# Antibody Fv swaps against a bacterial CsbD family protein

The target was a CsbD family protein from bacteria.

Target sequence: MNAEILKGKWKEIKGEVKTKWGKLTDDDLTTVEGNEEKLLGLLQQRYGYARDKAEQDYKEFMDRYVKTDSTKR

Starting Fv, numbered sequentially along each chain (H: heavy, L: light; target residues unprefixed): VH: QVQLQESGPGLVKPSETLSLTCSVSGGSVSDYFLTWIRQPPGKGLEWVGYINSVGITYYNPSLKSRITISVAPSKNHFSLELTSMTAADTAVYYCARGTRDQPSVLEYWGQGTLVTVSS VL: DIVMTQSPVSLPVTPGEPASISCNSSQSLQTSLGRNILDWYLQKPGQSPKLMIYLASKRFFGVPDRFSGSGSGTDFTLKISRVEAEDVGVYYCMQTLKHPFTFGPGTRVDIK

Backbone model:
């Protein structure tokens, strides 16, 4: 679900990802290309997170995005 | 390509401090998780600890007060210091570097260096 | 601490036959996104460990497809569909979900 949404709506989500995680560079975001595993890896590398923390923060971000997107319908 | 090499003394006296250096060639220490693992002769692998890509360290609680892991990016090295050595610390010590996309997954390992603690 | 166990301790094998190694964790290794943070390493005699499987089931680059990983939560398996002589060594599972990171005790695979 999150992985499919991230991949399918990457152009829309990318700006919010950069806002949320300001340490991700423009080159980093180009590398991600909506790939969930690449985003999680970059969150770990740029923020020094263990996998559990990276996944938790990513899930919270995507839950808010999905919730916000559905209320705009 | 990427190669890791441990260096340091092979023999350490009881109560002394072990200092090991891991040299990285063909790649970088920057922006990776950098890990130390040890293996007592004839026994299994034990995680010693790591330094993450932003300089925060995490150590095995069984060793916690005795461990220091550090990185020297200008030399492309990272290091382990283990204080107050005893016979129980005799082991092969490995350095390892995580993958880019899976930082805690240990893609590259050094050859290992045997450290013997003896009087 | 997450305690990792492995069985069997020793696994004598005949080349060409299948082998199966179990790894169990004291706590679930599954994240809220459904990943299982469990890796497998092979240490051949006289060598450093090398990565075989990550995320429970993904083969690392260059690992032959006779190796497969499976499992979820607390129960994981490494299978070798047809054992070759070069597969001899000690197989370790490792969790990197929570600090401290922990290895299983190892399973020794030897030729009969």
């Amino acid at each position: 679900m999150n992985a499919e949404i991230l991949k399918g709506k990457w152009k829309e989500i990318k700006g919010e990802v950069k806002t949320k995680w300001g340490k991700l560079t423009d080159d980093d975001l180009t590398t991600v290309e909506g790939n969930e595993e690449k985003l999680l890896g970059l969150l770990q590398q740029r923020y020094g997170y263990a996998r559990d923390k990276a996944e938790q923060d990513y899930k919270e971000f995507m839950d808010r995005y999905v919730k916000t997107d559905s209320t705009k319908r | 390509q990427v190669q890791l090499q441990e260096s340091g003394p092979g023999l350490v006296k009881p109560s002394e401090t072990l200092s090991l250096t891991c040299s990285v060639s063909g790649g970088s220490v920057s922006d990776y998780f950098l890990t130390w693992i040890r293996q007592p002769p004839g026994k299994g692998l034990e995680w010693v600890g790591y330094i993450n890509s932003v300089g925060i360290t995490y150590y095995n609680p069984s060793l916690k007060s005795r461990i220091t892991i550090s990185v020297a990016p200008s030399k492309n090295h990272f290091s382990l210091e283990l204080t107050s050595m005893t016979a129980a610390d005799t082991a092969v010590y490995y350095c390892a570097r995580g993958t880019r996309d899976q930082p805690s997954v240990l893609e590259y390992w050094g050859q290992g260096t045997l450290v013997t603690v003896s009087s | 601490d997450i305690v990792m166990t492995q069985s069997p301790v020793s696994l004598p094998v005949t080349p060409g036959e299948p082998a199966s190694i179990s790894c169990n964790s004291s706590q679930s290794l599954q994240t809220s996104l459904g990943r299982n943070i469990l890796d497998w390493y092979l240490q051949k005699p006289g060598q450093s460990p090398k990565l075989m499987i990550y995320l429970a089931s993904k083969r690392f680059f260059g690992v032959p497809d006779r190796f497969s990983g499976s499992g979820s939560g607390t129960d994981f398996t490494l299978k070798i569909s047809r054992v070759e002589a070069e597969d001899v060594g000690v197989y370790y599972c490792m969790q990197t979900l929570k600090h401290p990171f922990t290895f299983g005790p190892g399973t020794r695979v030897d030729i009969k």

Structures and binding changes alike came from computation, with nothing measured in the lab.

## Step 1: L:S32W + L:L33M

In CDR-L1, L:S32 rested against K59, and L:L33 against E55, Y58 and K59. With these swaps, predicted binding was diminished, so the starting design remained the baseline. Tryptophan kept the K59 contact, while methionine traded it for E36 and L40. The contacts offered no clear explanation.

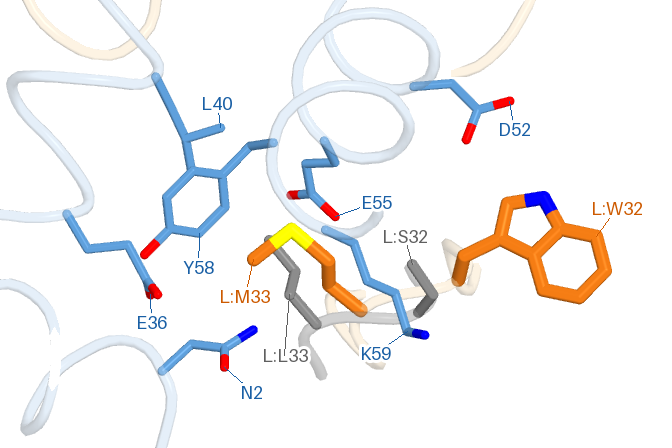
L:S32W and L:L33M near E36, L40, E55, Y58 and K59, with old side chains gray, new ones orange and target residues blue. The close-ups each come from a single predicted structure, whose polar contacts are dashed; some don't hold up in repeat predictions, and the text doesn't count them.

## Step 2: H:Y32N + L:R35L

H:Y32 in CDR-H1 only grazed Q45, while L:R35 formed salt bridges with E36 and E37, close to the like-charged R51. For modelled binding, the pair was detrimental and was dropped. Asparagine stayed peripheral, and leucine hardly reached E37, R51 or E55. Weaker engagement of that acidic patch may have been the cost, though H:D31 also lost its salt bridge to R46.

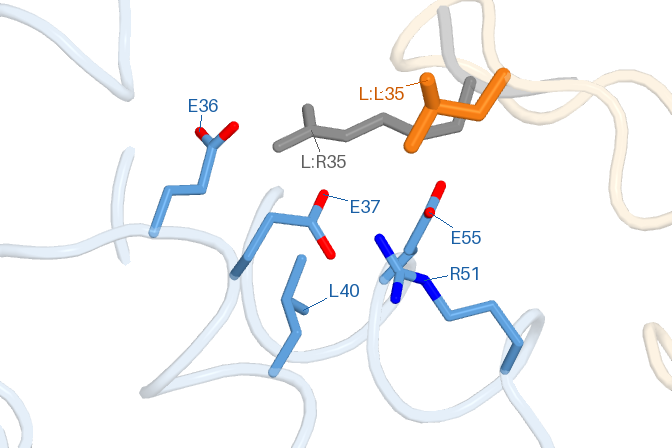
L:R35L beside E36, E37, R51 and E55.

## Step 3: H:Y32D + H:F33Y + L:L33E + L:R35Y

H:F33 lay against Q44 and G48, and the other three residues had the contacts described above. Predicted binding went sharply downward, and the baseline stood. No reliable binding arrangement emerged, leaving no contacts to read. A glutamate placed near E55 could plausibly have been repelled.

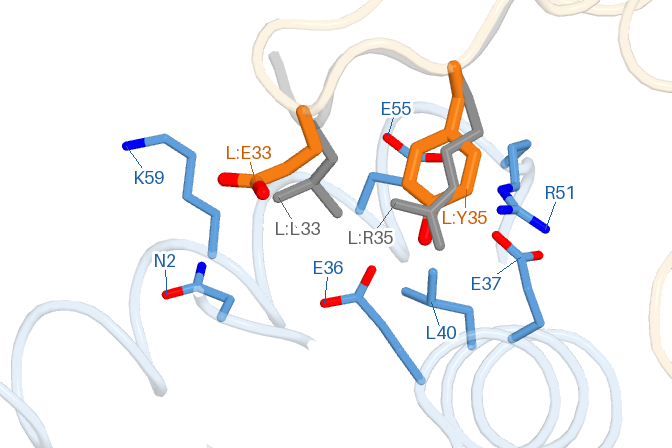
L:L33E and L:R35Y, laid onto the earlier design's pose, near E36, E37, R51 and E55.

## Step 4: H:Y50W + H:P103L + L:R35G + L:I37V

H:Y50 had no consistent contact, H:P103 in CDR-H3 sat against Q44 and Q45, L:R35 bridged to E36 and E37, and L:I37 leaned on R51. With these installed, the Fv was predicted to be an inferior binder and was set aside. Tryptophan reached G48 and leucine added G41, but glycine lost touch with the target and valine scarcely met R51. The light-chain losses may have outweighed the additions.

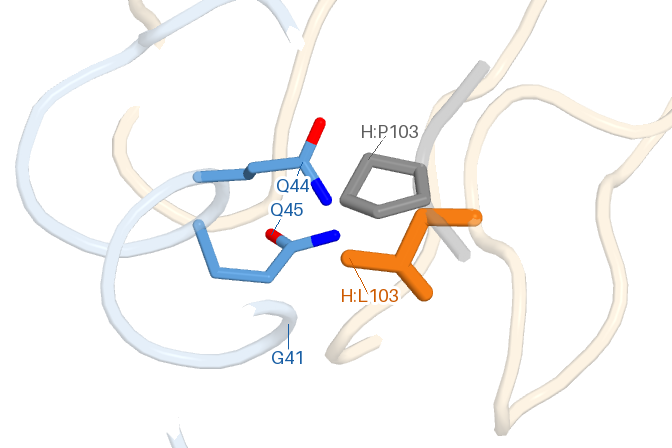
H:P103L against G41, Q44 and Q45.

## Step 5: H:F33W + H:T99E + H:R100Y + L:L55I

H:F33 contacted Q44 and G48, and L:L55 brushed E37. H:T99 and H:R100 hydrogen-bonded to Q45 through their backbones, with the arginine near the like-charged R46. The computed change in binding was a decrease, so nothing was kept. Both backbone bonds survived, tryptophan met Q44 and Y49, and tyrosine reached T31 and L42. However, L:I55 lost contact and H:Q102 lost its hydrogen bond to R51, either of which might have mattered.

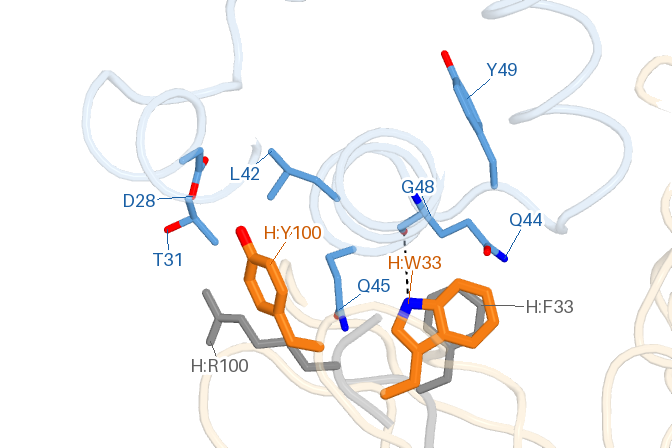
H:R100Y and H:F33W among T31, L42, Q44, Q45 and Y49.

## Step 6: H:S53N + L:L55R

H:S53 in CDR-H2 touched Q45 and hydrogen-bonded to its backbone, while L:L55 skimmed E37. In their place, the new residues left modelled binding weaker, and the baseline held. Asparagine lost the hydrogen bond. Arginine gained a salt bridge to E37 but came close to R51, which may have cancelled the benefit.

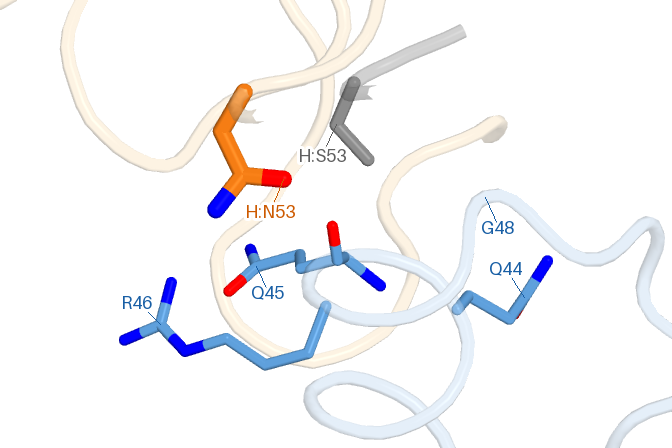
H:S53N next to Q45 and R46.

## Step 7: H:F33Y + L:R35T

H:F33 lay on Q44 and G48, and L:R35 paired with E36 and E37. As far as predicted binding went, this combination was harmful and was discarded. Tyrosine hydrogen-bonded to the backbones of Q44 and Y49, but threonine made only glancing contacts. A side chain too short for the acidic patch was again a reasonable suspect.

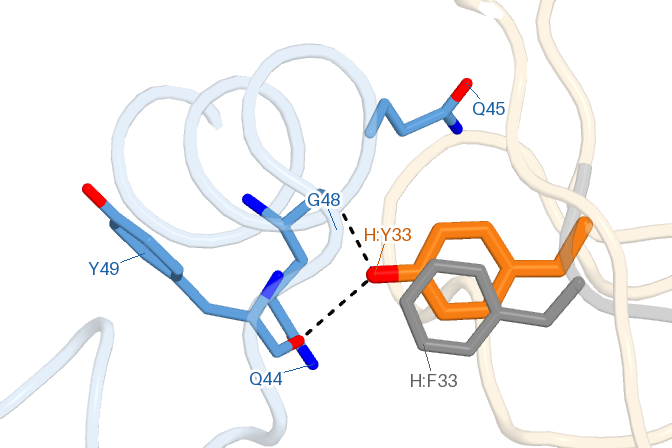
H:F33Y near Q44, Q45, G48 and Y49.

## Step 8: H:F33I

This time the phenylalanine against Q44 and G48 was swapped alone. Predicted binding moved upward, and H:F33I entered the baseline. Isoleucine itself only brushed Q45, but CDR-H2 changed its grip: H:N52 switched its hydrogen bond from the G48 backbone to that of Q45, H:S53 bonded to R46, and H:V54 settled against R46. Removing the ring may have helped the loop seat itself. These contacts had also appeared in steps 2 and 4, so they were no guarantee of a gain.

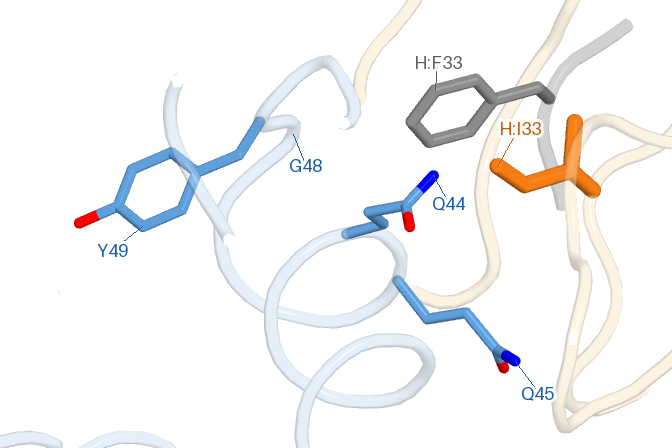
H:F33I near Q44, Q45 and G48.

## Step 9: H:S53H + H:I56M

H:S53 now hydrogen-bonded to R46 and the Q45 backbone, and H:I56 touched G48. Carrying both swaps, the Fv was expected to bind less well, so they were dropped. Histidine kept the bonds and added packing, and methionine reached Y47, but H:V54 lost R46. The larger residues may have crowded the loop.

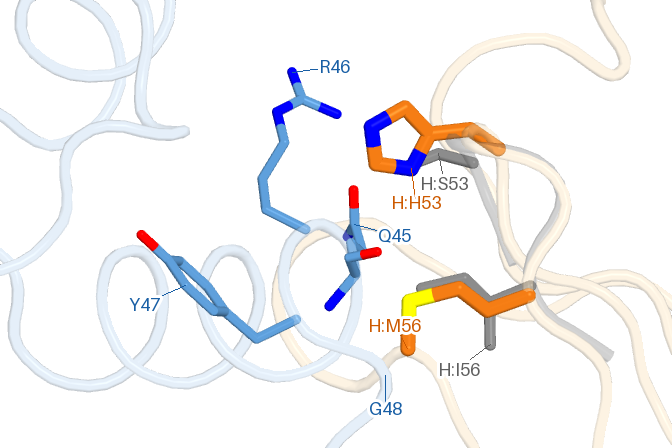
H:S53H and H:I56M along Q45, R46, Y47 and G48.

## Step 10: H:N52T + H:D101V

H:N52 bonded to the Q45 backbone. H:D101, originally salt-bridged to K38, by now merely rested against it. Computed binding showed an increase, and both swaps joined the baseline. Threonine preserved the bond and valine lay against E37. Nearby, H:Y50 took over from H:Y58 in bonding to the G48 backbone, and H:I56 reached Y47. Removing a negative charge near E37 may have helped, but neither swap was tested alone.

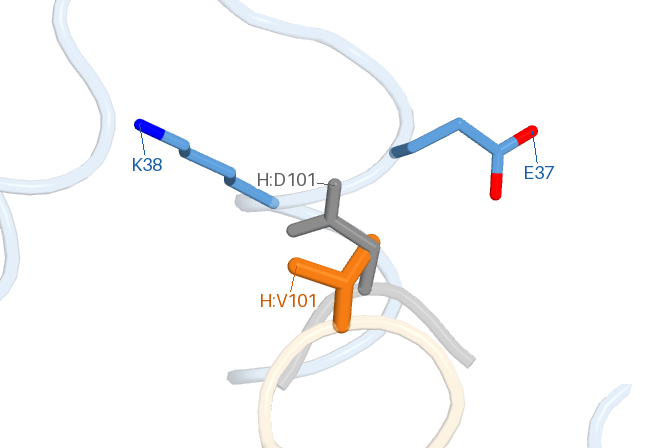
H:D101V beside E37 and K38.

## Step 11: H:Y32L + H:I33N + H:P103E + L:K98H

H:Y32 and H:I33 made light contact around Q45, H:P103 covered G41, Q44 and Q45, and L:K98 in CDR-L3 touched D52. In the presence of these swaps, predicted binding was greatly diminished, and none was kept. Histidine gained a hydrogen bond to D52, but glutamate contacted only Q45. H:T52 and H:R100 lost their bonds to Q45, and H:D31 its salt bridge to R46. Replacing a rigid proline with a charged, flexible residue may have unsettled this region.

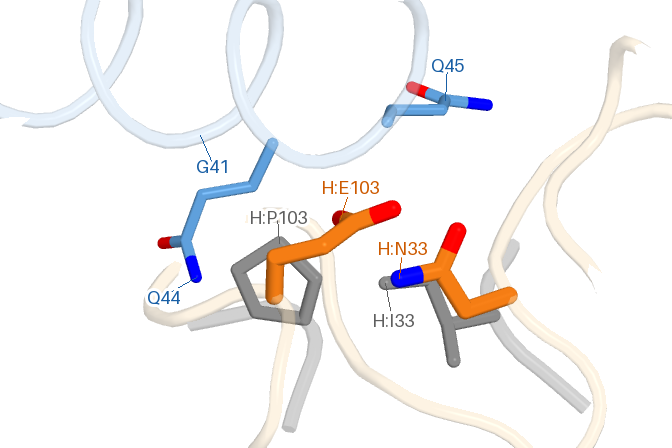
H:P103E and H:I33N near G41, Q44 and Q45.

## Step 12: H:I33K + H:Y50N + H:R100G + H:P103L

H:I33 skimmed Q44 and Q45, H:Y50 bonded to the G48 backbone, H:R100 bonded through its own backbone to Q45, and H:P103 covered G41, Q44 and Q45. For modelled binding the set was unfavorable, and the baseline stayed. Lysine and leucine made backbone bonds to Q45, but the bonds from H:50 and H:100 vanished, as did the proline's packing. Gaining a glycine while losing a proline could have loosened CDR-H3.

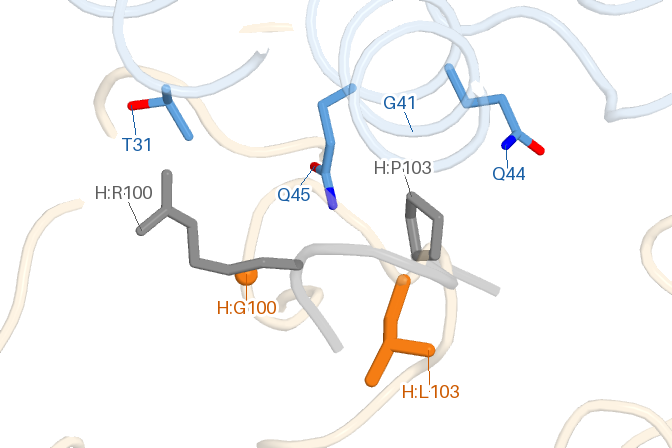
H:P103L and H:R100G near G41, Q44 and Q45.

## Step 13: H:Y32H

H:Y32 still only grazed Q45. Predicted binding showed no real movement either way, and the swap was not adopted here. Histidine was just as marginal, which suggested that this side chain contributed little directly.

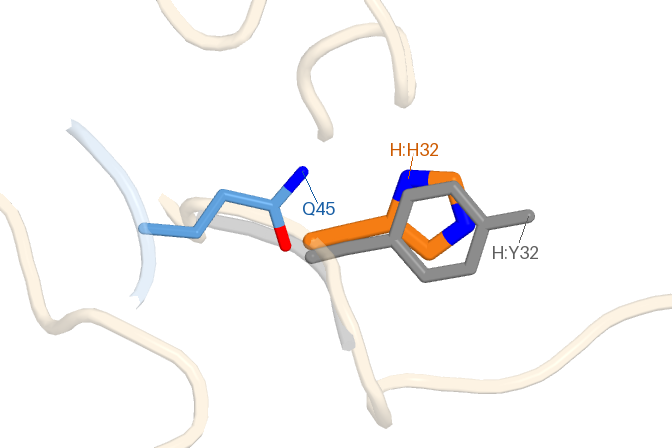
H:Y32H near Q45.

## Step 14: H:S53T

H:S53 hydrogen-bonded to R46. With threonine installed, the Fv was predicted to be a roughly equivalent binder, so serine stayed. Threonine kept that bond and added packing and hydrogen bonds with Q45, to no evident benefit. Either small hydroxyl side chain seemed adequate.

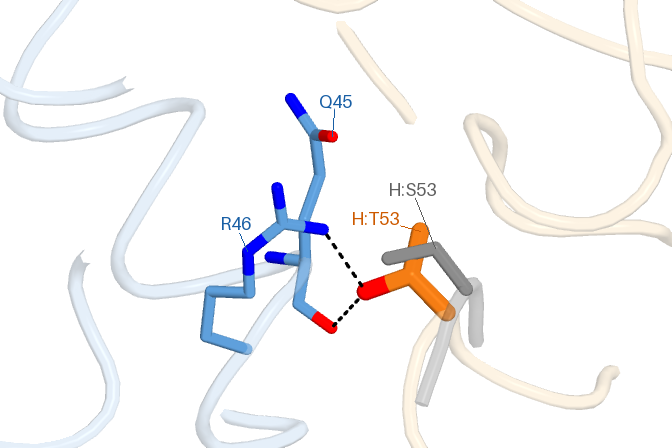
H:S53T beside Q45 and R46.

## Step 15: H:P103E + L:L33I + L:L97I + L:K98R

H:P103 covered G41, Q44 and Q45, and L:L33 contacted E55 and Y58. L:L97 made backbone bonds with R51 and D52 and, like L:K98, touched D52. The computed result was a large decrease in binding, and the set was rejected. The isoleucines preserved most contacts and arginine gained a salt bridge to D52. Glutamate touched G41 and bonded to Q45 but lost Q44, while H:R100 lost its Q45 bond and H:V101 left E37. The overlap with step 11 cast suspicion on H:P103E without isolating it.

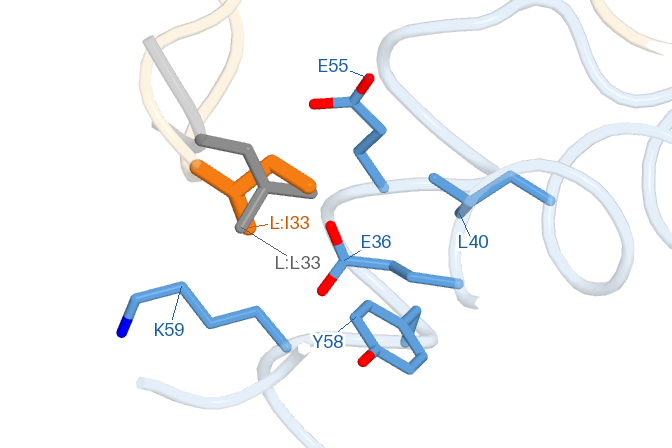
L:L33I near E55, Y58 and K59.

## Step 16: L:R35Y

L:R35 still paired with E36 and E37, close to R51. With tyrosine there, modelled binding appeared essentially unaffected, and arginine was retained. Tyrosine hydrogen-bonded to E36 and lay against E37 and R51. On this baseline, then, the positive charge seemed dispensable when a large polar residue could reach the same patch.

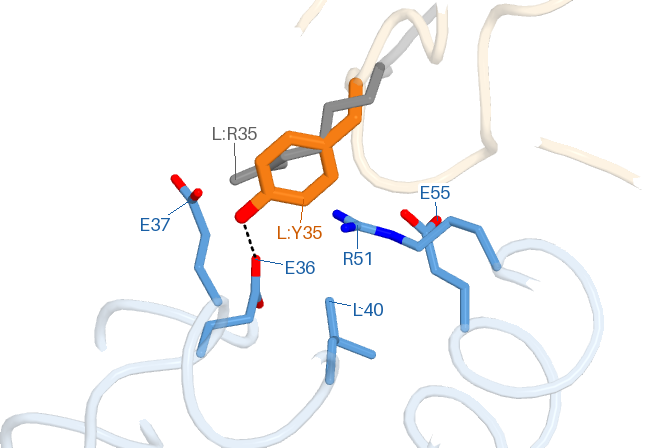
L:R35Y among E36, E37 and R51.

## Step 17: H:V101I

H:V101 rested on E37. For predicted binding, isoleucine was about neutral, so valine stayed. The longer side chain also touched K38, but that contact apparently added little.

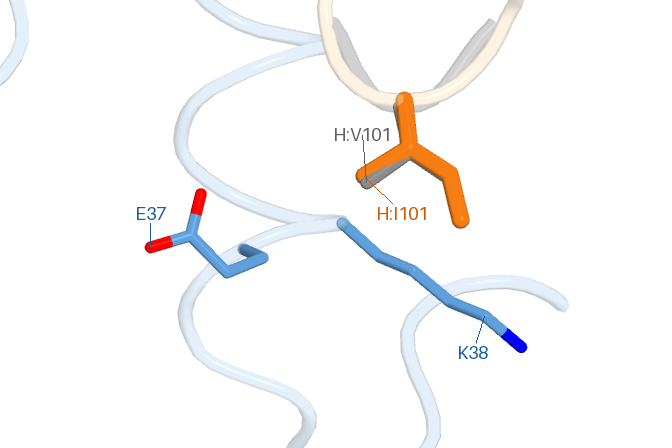
H:V101I beside E37 and K38.

## Step 18: H:Y32H + H:Y58Q + L:T31S + L:S32K

H:Y32 grazed Q45, H:Y58 touched G48, L:T31 contacted and hydrogen-bonded to E55, and L:S32 rested on K59. Predicted binding went up, and all four swaps entered the baseline. Histidine remained peripheral, glutamine bonded to the G48 backbone, and serine kept the E55 bond. Lysine formed a salt bridge with D52, a hydrogen bond to Q56 and a backbone bond to E55. A positive charge on this acidic helix face was a plausible contributor, though it was never tested separately.

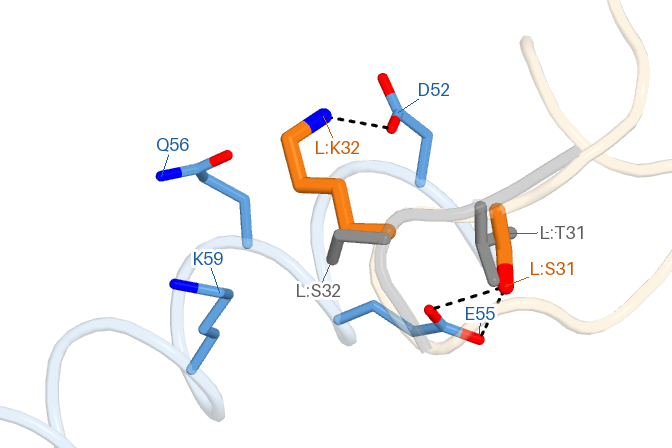
L:S32K and L:T31S near D52, E55, Q56 and K59.

## The resulting design

The best design overall carried H:Y32H + H:F33I + H:N52T + H:Y58Q + H:D101V + L:T31S + L:S32K. It was predicted to bind far better than the start, with a confidently modelled interface.

Final sequence: VH: QVQLQESGPGLVKPSETLSLTCSVSGGSVSDHILTWIRQPPGKGLEWVGYITSVGITQYNPSLKSRITISVAPSKNHFSLELTSMTAADTAVYYCARGTRVQPSVLEYWGQGTLVTVSS VL: DIVMTQSPVSLPVTPGEPASISCNSSQSLQSKLGRNILDWYLQKPGQSPKLMIYLASKRFFGVPDRFSGSGSGTDFTLKISRVEAEDVGVYYCMQTLKHPFTFGPGTRVDIK

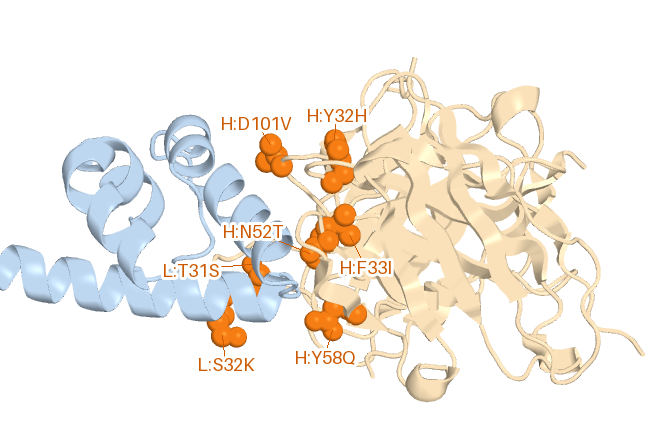
The whole final complex, with the target pale blue, the binder pale orange and side chains that differ from the start as orange spheres.

## What this target wants from a binder

Along Q45 to G48, the predictions favored hydrogen-bonding groups that reached the target's backbone: H:Y50, H:T52 and H:Q58. R46 was held by acidic H:D31, a small hydroxyl at H:53 and nonpolar H:V54. Isoleucine was preferred to phenylalanine at H:33. In CDR-H3, the favored arrangement kept H:P103 against G41, Q44 and Q45, the H:R100 backbone bond to Q45, and polar H:Q102 between E37 and R51, with valine or isoleucine at H:101.

On the light-chain side, the predictions favored arginine or tyrosine at L:35 for E36 and E37, leucine at L:33 against Y58, a hydroxyl at L:31 for E55, and probably lysine at L:32 for D52. L:L97 added backbone bonds to R51 and D52.

The modelled losses argued against shorter side chains at L:35, larger ones than threonine at H:53, and replacing H:P103, especially with glutamate. Those warnings all came from combined swaps, so they remained inferences.